The target is a bacterial YopX protein domain-containing protein. Its binding site is a largely acidic surface made of loops, with contributions from strands and a helix.

Target sequence: MQKKAIYQKWEPIRLTHKPLYCEAVYDDYEGFRILFKGEDKTSPMLRVSFESVLTYRNIDEGDYMHTLDLIDNESGHPFYIVNNSSLVKWFHKESYGIHEDTIITHYAFYTSNDCIDVLSSFEPKVGWLNK

The starting design, a helical minibinder of 73 residues: DDRSRMMAIVDELFRRERIRRARELRAAGASEAEIASFYAQVKALKEEYRRRVRDSGGNDAFYREIIRRLRAL

The two are predicted to dock like this:
């Protein structure tokens, strides 16, 4: 029986413009990037940028209810690192274990519109745009 | 733009009220099937209000309407 996933709150930068919403997801020659924006019209854009990712998924928030129920996040904290991740287990199985010596981290970015999971061996760069 | 902002407000209100109402339903003894039905209805309702925002923007009444309709589920 698989161990239960643990969603550990992650605050790579002070999240002063909550709640955050997913504005865009880019996967192109400039890398993998996610843009978030706060509710206030004056809120700056928050960019999460990965040098490289192994896989990712973007799921409509309304379709991710089993996961969101595990978190029970009334406060709306959007970012997590996931331990005992079933997505990581799936990835190792799918890739025939060729990454077994790689530290793979499951980053979770759950907002009121989109729920995004990212597997990467790189820590992302996180910063407010317009500074 | 203003519609993007209203969309974000609607999404956040649905998230907060869904969590609150699901807790109430579970405390009242709702089964997992009843909770699943509630989530399906919430998603359908959220899509209705998102469409209304896309088509015409929002209005001051959305806040009260959404809360009332979610509490009736």
């Amino acid at each position: 029986m698989q161990k239960k996933a643990i969603y550990q709150k992650w605050e790579p930068i002070r999240l002063t413009h909550k709640p955050l919403y997913c504005e865009a997801v880019y996967d192109d020659y400039e890398g993998f990037r996610i843009l978030f924006k706060g509710e206030d019209k004056t809120s700056p854009m928050l960019r999460v940028s990965f040098e490289s990712v192994l896989t990712y998924r973007n799921i409509d928030e309304g379709d991710y209810m089993h996961t969101l129920d595990l978190i029970d996040n009334e406060s709306g904290h959007p970012f997590y690192i996931v331990n005992n991740s079933s997505l990581v287990k799936w990835f190792h199985k799918e890739s025939y274990g060729i990454h077994e010596d790689t530290i793979i981290t499951h980053y979770a970015f759950y907002t009121s519109n989109d729920c995004i999971d990212v597997l990467s061996s790189f820590e992302p760069k996180v910063g407010w745009l317009n500074k | 733009d203003d519609r993007s902002r209203m969309m974000a407000i609607v999404d956040e209100l649905f998230r907060r009220e869904r969590i609150r109402r699901a807790r109430e339903l579970r405390a009242a003894g709702a089964s997992e099937a009843e909770i699943a039905s509630f989530y399906a209805q919430v998603k359908a309702l959220k899509e209705e209000y998102r469409r209304r925002v896309r088509d015409s923007g929002g209005n001051d009444a959305f806040y009260r309407e959404i809360i009332r309709r979610l509490r009736a589920l």

All structures and binding effects here are computed, not measured in a laboratory. Each round mutates the parent, the best binder so far. Residues belong to the binder unless marked as the target's.

## Round 1

On helix 1, Ile9 touches target Glu39, Arg18 pairs with target Glu61, and Arg23 with target Asp72 and Glu74. On helix 2, Lys43 pairs with target Asp63. Does I9H+R18Y+R23K+K43W hold the target more firmly than the parent does?

No, less firmly, by prediction. His9 hydrogen-bonds to target Glu39 and Lys23 keeps both salt bridges, but Tyr18 and Trp43 replace theirs with hydrogen bonds. Losing two positive charges against an acidic surface may explain the drop, though neither mutation is isolated.

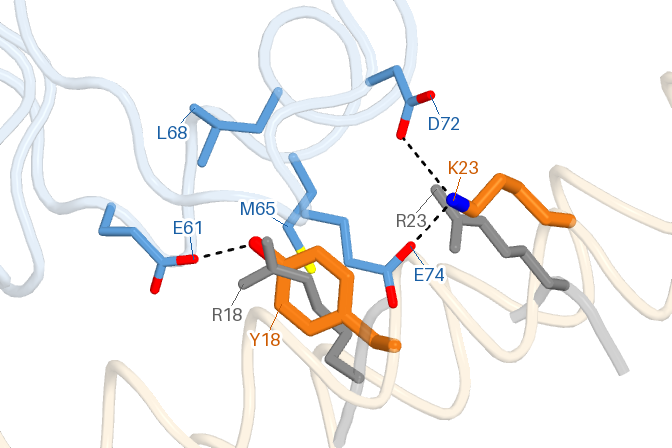
R18Y and R23K near target Glu61, Met65, Asp72 and Glu74, with old side chains gray, new ones orange and target residues blue. Here and below, any dashes link polar atoms that lie close in one sampled model; the text goes by what most predictions agree on, which may be fewer bonds.

## Round 2

Arg5 rests against target Asp40 and Lys41. What does R5K do to binding?

It severely impairs predicted binding, and the binder cannot be placed reliably. Lysine keeps the charge, and the contacts do not explain the loss.

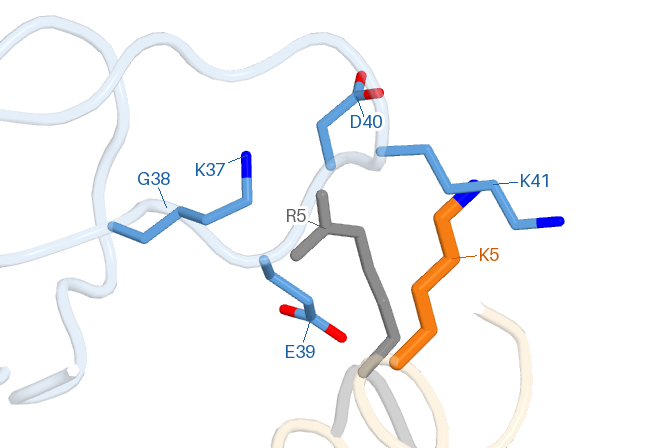
R5K overlaid on the parent's pose, near target Asp40 and Lys41.

## Round 3

Ile9 lies against target Glu39, while Val42 on helix 2 has no lasting target contact. Does I9R+V42Y weaken the interaction?

No, the modelled interaction tightens, and both mutations carry forward. Arg9 only grazes target Glu39, while Tyr42 meets target Glu61 and hydrogen-bonds to it. Lys46 gains a hydrogen bond to target Asn113. Tyrosine's reach and hydroxyl plausibly help, but the credit belongs to the pair.

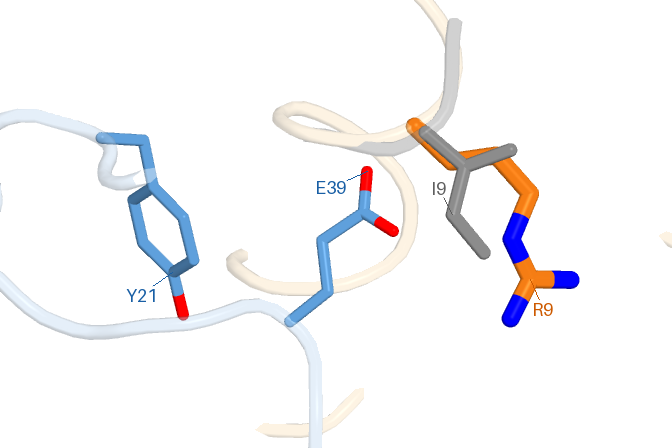
I9R near target Tyr21 and Glu39.

## Round 4

Arg5 now touches target Glu39 and Lys41, close to the like charge of target Lys37. Can you order R5D without expecting to lose binding?

Yes, predicted binding holds steady, though the parent stays. Asp5 forms a salt bridge with target Lys37, which Ser4 also hydrogen-bonds. These gains may offset the lost arginine packing.

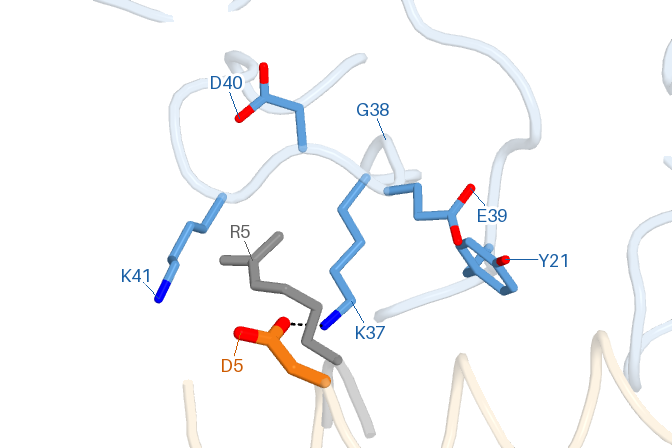
R5D near target Lys37, Glu39 and Lys41.

## Round 5

Arg5 touches target Glu39 and Lys41, and Arg50 grazes target Asn113. Glu12 hydrogen-bonds to target Ser112, and Tyr39 to target Asp69. Does R5L+E12N+Y39M+R50N enhance affinity?

No, predicted affinity falls sharply, with no dependable pose. Removing three charges and a hydroxyl may dismantle too much of a polar interface.

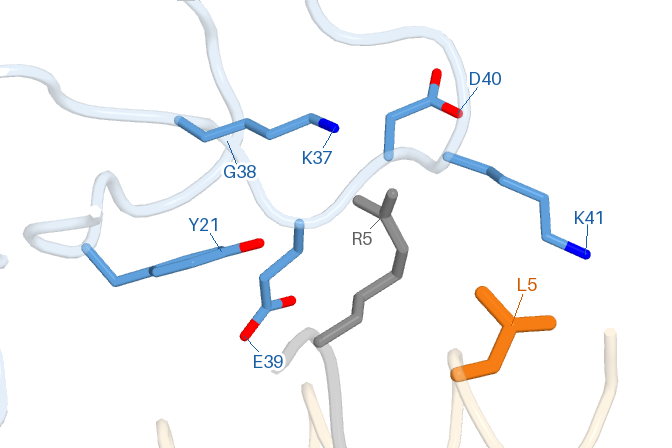
R5L overlaid on the parent's pose, near target Lys37, Glu39 and Lys41.

## Round 6

Glu12 lies against target Pro19 and hydrogen-bonds to target Ser112. How would you characterise the outcome of E12D?

Computed binding is about unchanged, and Glu12 stays. The shorter Asp12 keeps the proline contact but loses the hydrogen bond, suggesting that bond is dispensable.

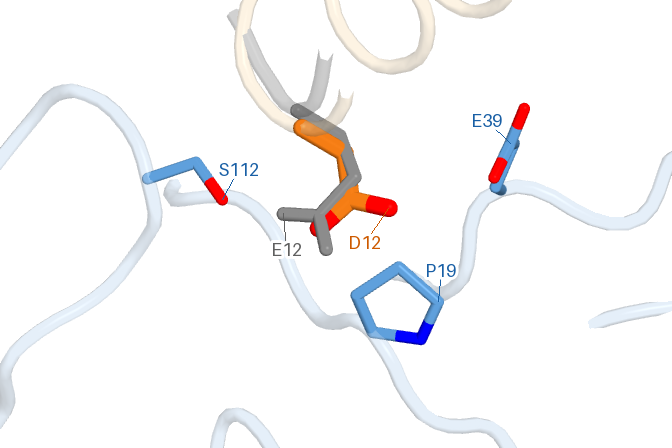
E12D near target Pro19 and Ser112.

## Round 7

Met7 on helix 1 makes no consistent target contact. Does M7I leave the target more firmly bound?

Yes, more firmly in the model, and it joins the parent. Ile7 has no regular target partner either, although Arg5 gains contact with target Tyr21. The benefit may be indirect, as the contacts offer no clear explanation.

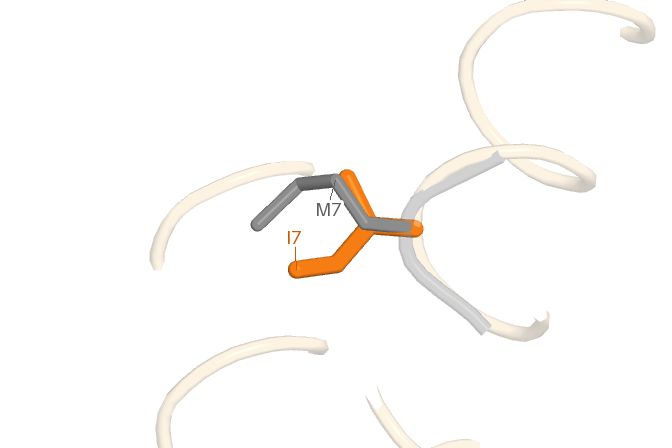
M7I, with no target residue close enough to draw.

## Round 8

Lys46 on helix 2 pairs with target Glu61 and hydrogen-bonds to the target's Asn113 and Ser112 backbone. What does K46R do to binding?

It greatly impairs predicted binding. Arg46 adds a salt bridge to target Asp60 but loses the bond to target Asn113, and packing on target Tyr21 and Glu61 diminishes. The bulkier guanidinium group may unsettle the fit.

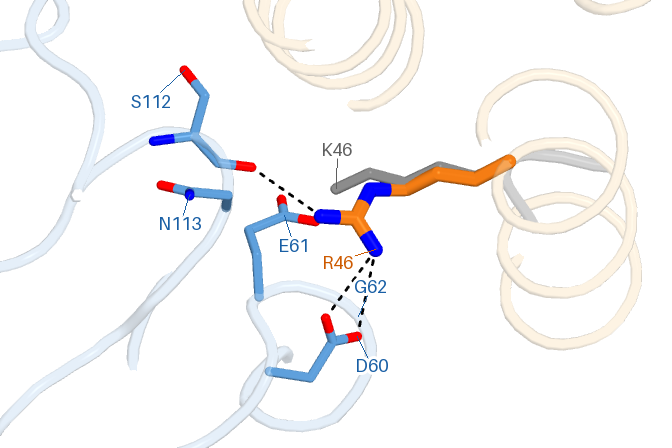
K46R near target Asp60, Glu61, Ser112 and Asn113.

## Round 9

Ala8 touches target Tyr21, and Asp11 touches target Ser112 and Asn113. Arg16, on helix 1, and Leu70, on helix 3, lack stable target contacts. Does A8D+D11S+R16L+L70I weaken the interaction?

No, it is predicted to tighten, and all four carry forward. Asp8 adds a salt bridge to target Lys37, Ser11 hydrogen-bonds to target Ser112 and Asn113, and Leu16 meets target Glu74. Ile70 stays out of contact, while Asp2 now pairs with target Lys41. Matching acids to these lysines may help, but no mutation is tested alone.

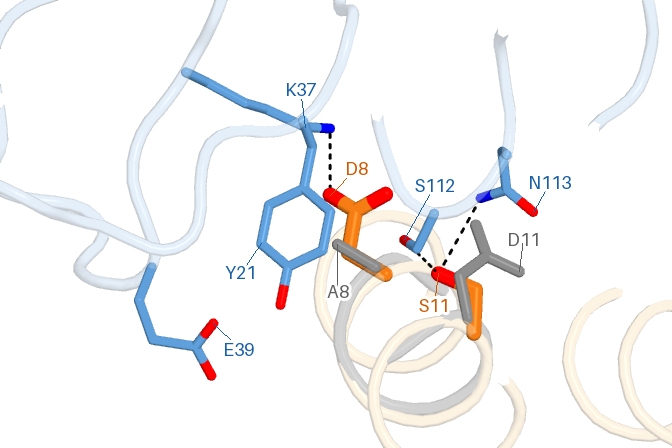
D11S and A8D near target Tyr21, Lys37, Ser112 and Asn113.

## Round 10

Arg23 now only brushes target Glu74. Can you order R23K without expecting to lose binding?

Yes, binding is expected to hold steady, and the parent stays. Lys23 has no persistent target contact, so this position appears peripheral.

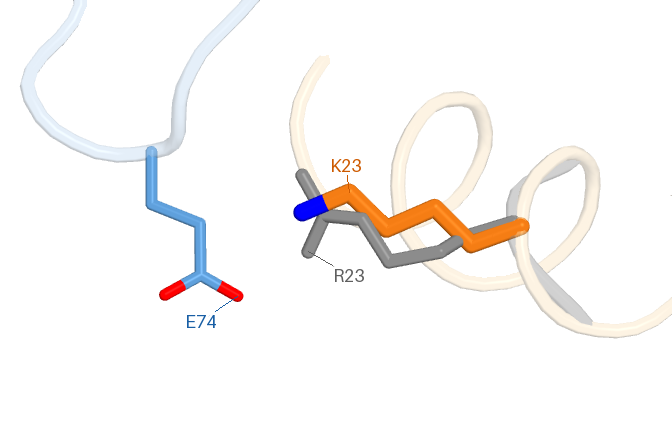
R23K near target Glu74.

## Round 11

Glu12 touches target Pro19 and Tyr21, and Leu16 touches target Glu74. Arg18 pairs with target Glu61 and Asp72, while Arg20 has no regular target partner. Does E12Q+L16G+R18Q+R20V enhance affinity?

No, computed affinity is much diminished, and no reliable pose emerges. Glutamine cannot form salt bridges, and glycine and valine may destabilise helix 1. These possible causes cannot be separated here.

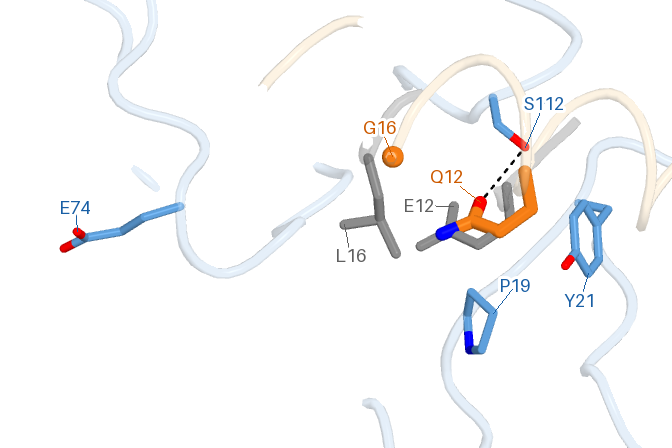
E12Q and L16G near target Pro19, Tyr21 and Glu74.

## Round 12

Asp2 pairs with target Lys41, and Lys43 with target Asp63. Glu12 touches target Pro19 and Tyr21, and Arg15 hydrogen-bonds to the backbone of target Asn73 and Glu74. How would you characterise the outcome of D2E+E12T+R15Q+K43Y?

Predicted binding is badly impaired, and the binder's placement is uncertain. Disturbing polar contacts on both helices at once is a plausible cause.

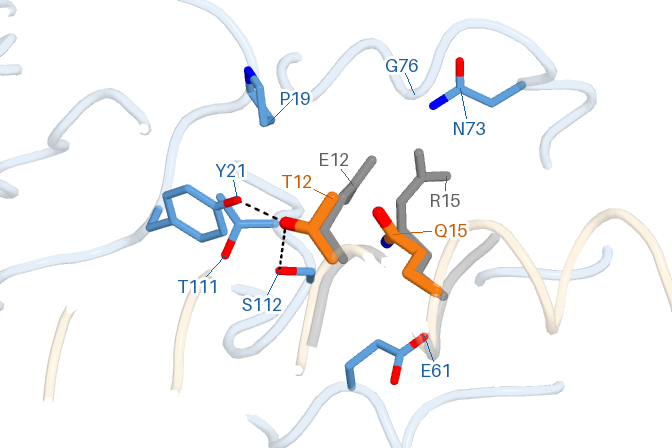
R15Q and E12T near target Pro19, Tyr21, Asn73 and Ser112.

## Round 13

Arg18 bridges target Glu61 and Asp72 while lying against target Met65. Does R18S leave the target more firmly bound?

No, far less firmly in the model. Ser18 keeps none of these contacts, and the links from Lys46 to target Asn113 and from Arg50 to target Asp60 also vanish. Despite some gains elsewhere, a long, positive side chain appears necessary here, consistent with the earlier tyrosine and glutamine variants.

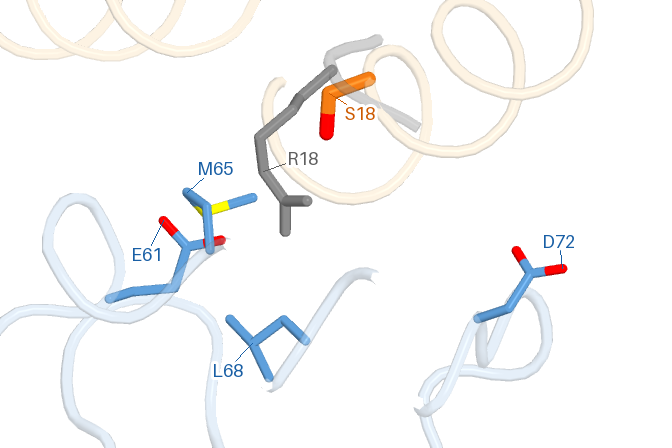
R18S near target Glu61, Met65 and Asp72.

## Round 14

Glu12 sits against target Pro19 and Tyr21. What does E12R do to binding?

It strongly impairs predicted binding, leaving no trustworthy pose. Aspartate is tolerated here, whereas every variant lacking the acid fares much worse, albeit mostly alongside other mutations. Negative charge may therefore matter, although Glu12 shows no salt bridge to the target.

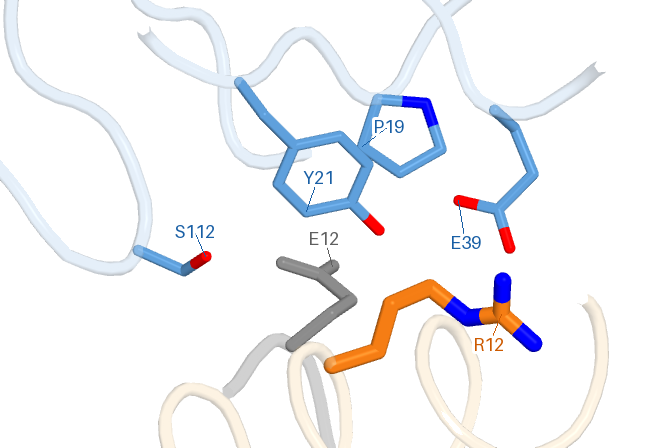
E12R overlaid on the parent's pose, near target Pro19 and Tyr21.

## Round 15

Arg5 hydrogen-bonds to the backbone of target Gly38 and Glu39, and Arg9 now pairs with target Glu39. Ser11 bonds to target Ser112 and Asn113, while Glu32 on helix 2 lacks a stable target contact. Does R5Q+R9E+S11Q+E32A weaken the interaction?

Yes, the modelled interaction weakens greatly. Gln5 touches target Asp40, Glu9 merely skims target Tyr21, and Gln11 loses serine's hydrogen bonds. Arg15, Lys43 and Lys46 also shed contacts. Repulsion between Glu9 and target Glu39 may contribute.

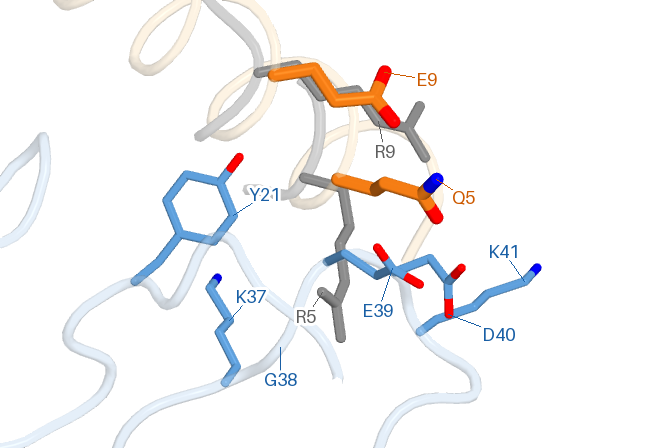
R5Q and R9E near target Tyr21, Gly38, Glu39 and Asp40.

## Round 16

Ser11 hydrogen-bonds to target Ser112 and Asn113. Does S11G enhance affinity over the parent?

No, predicted affinity is comparable, and Ser11 stays. Gly11 scarcely reaches either residue, but Glu12 gains a hydrogen bond to target Ser112 and Arg50 gains one to target Asn113, perhaps compensating.

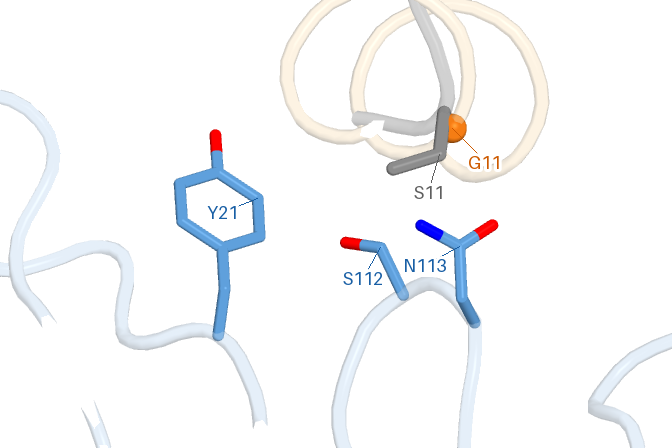
S11G near target Tyr21, Ser112 and Asn113.

## What this target wants

The best design comes from round 9 and carries M7I+A8D+I9R+D11S+R16L+V42Y+L70I. It is predicted to bind far better than the start, with a confidently modelled interface.

Final sequence: DDRSRMIDRVSELFRLERIRRARELRAAGASEAEIASFYAQYKALKEEYRRRVRDSGGNDAFYREIIRRIRAL

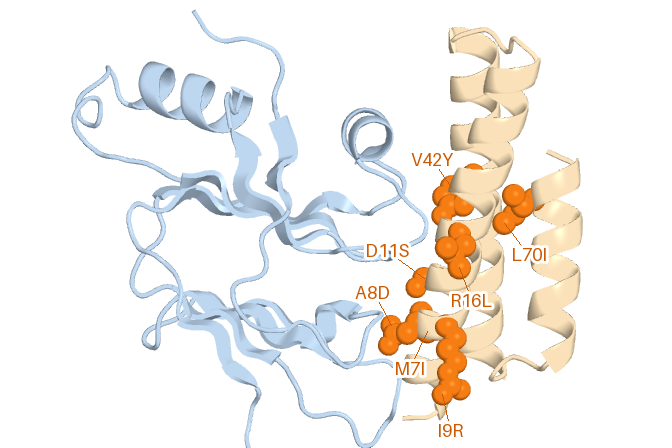
The final complex, with the target pale blue, the binder pale orange and side chains that differ from the start as orange spheres.

The predictions favor positive side chains on helices 1 and 2 facing the target's acids. The clearest cases are Arg18 and Lys46, both paired with target Glu61. Arg9, Arg15, Tyr39, Tyr42 and Lys43 extend this polar network, though they are tested only in combinations. Toward the binder's N-terminus, the favored design turns to acids, with Asp2 and Asp8 meeting target Lys41 and Lys37. Position 12 also appears to want an acid, and isoleucine is preferred to methionine at position 7.

The predictions tolerate aspartate at 5, glycine at 11 and lysine at 23. They argue against removing the charge at 18 or reversing it at 12, and against assuming that lysine and arginine are interchangeable, since both R5K and K46R carry large predicted costs.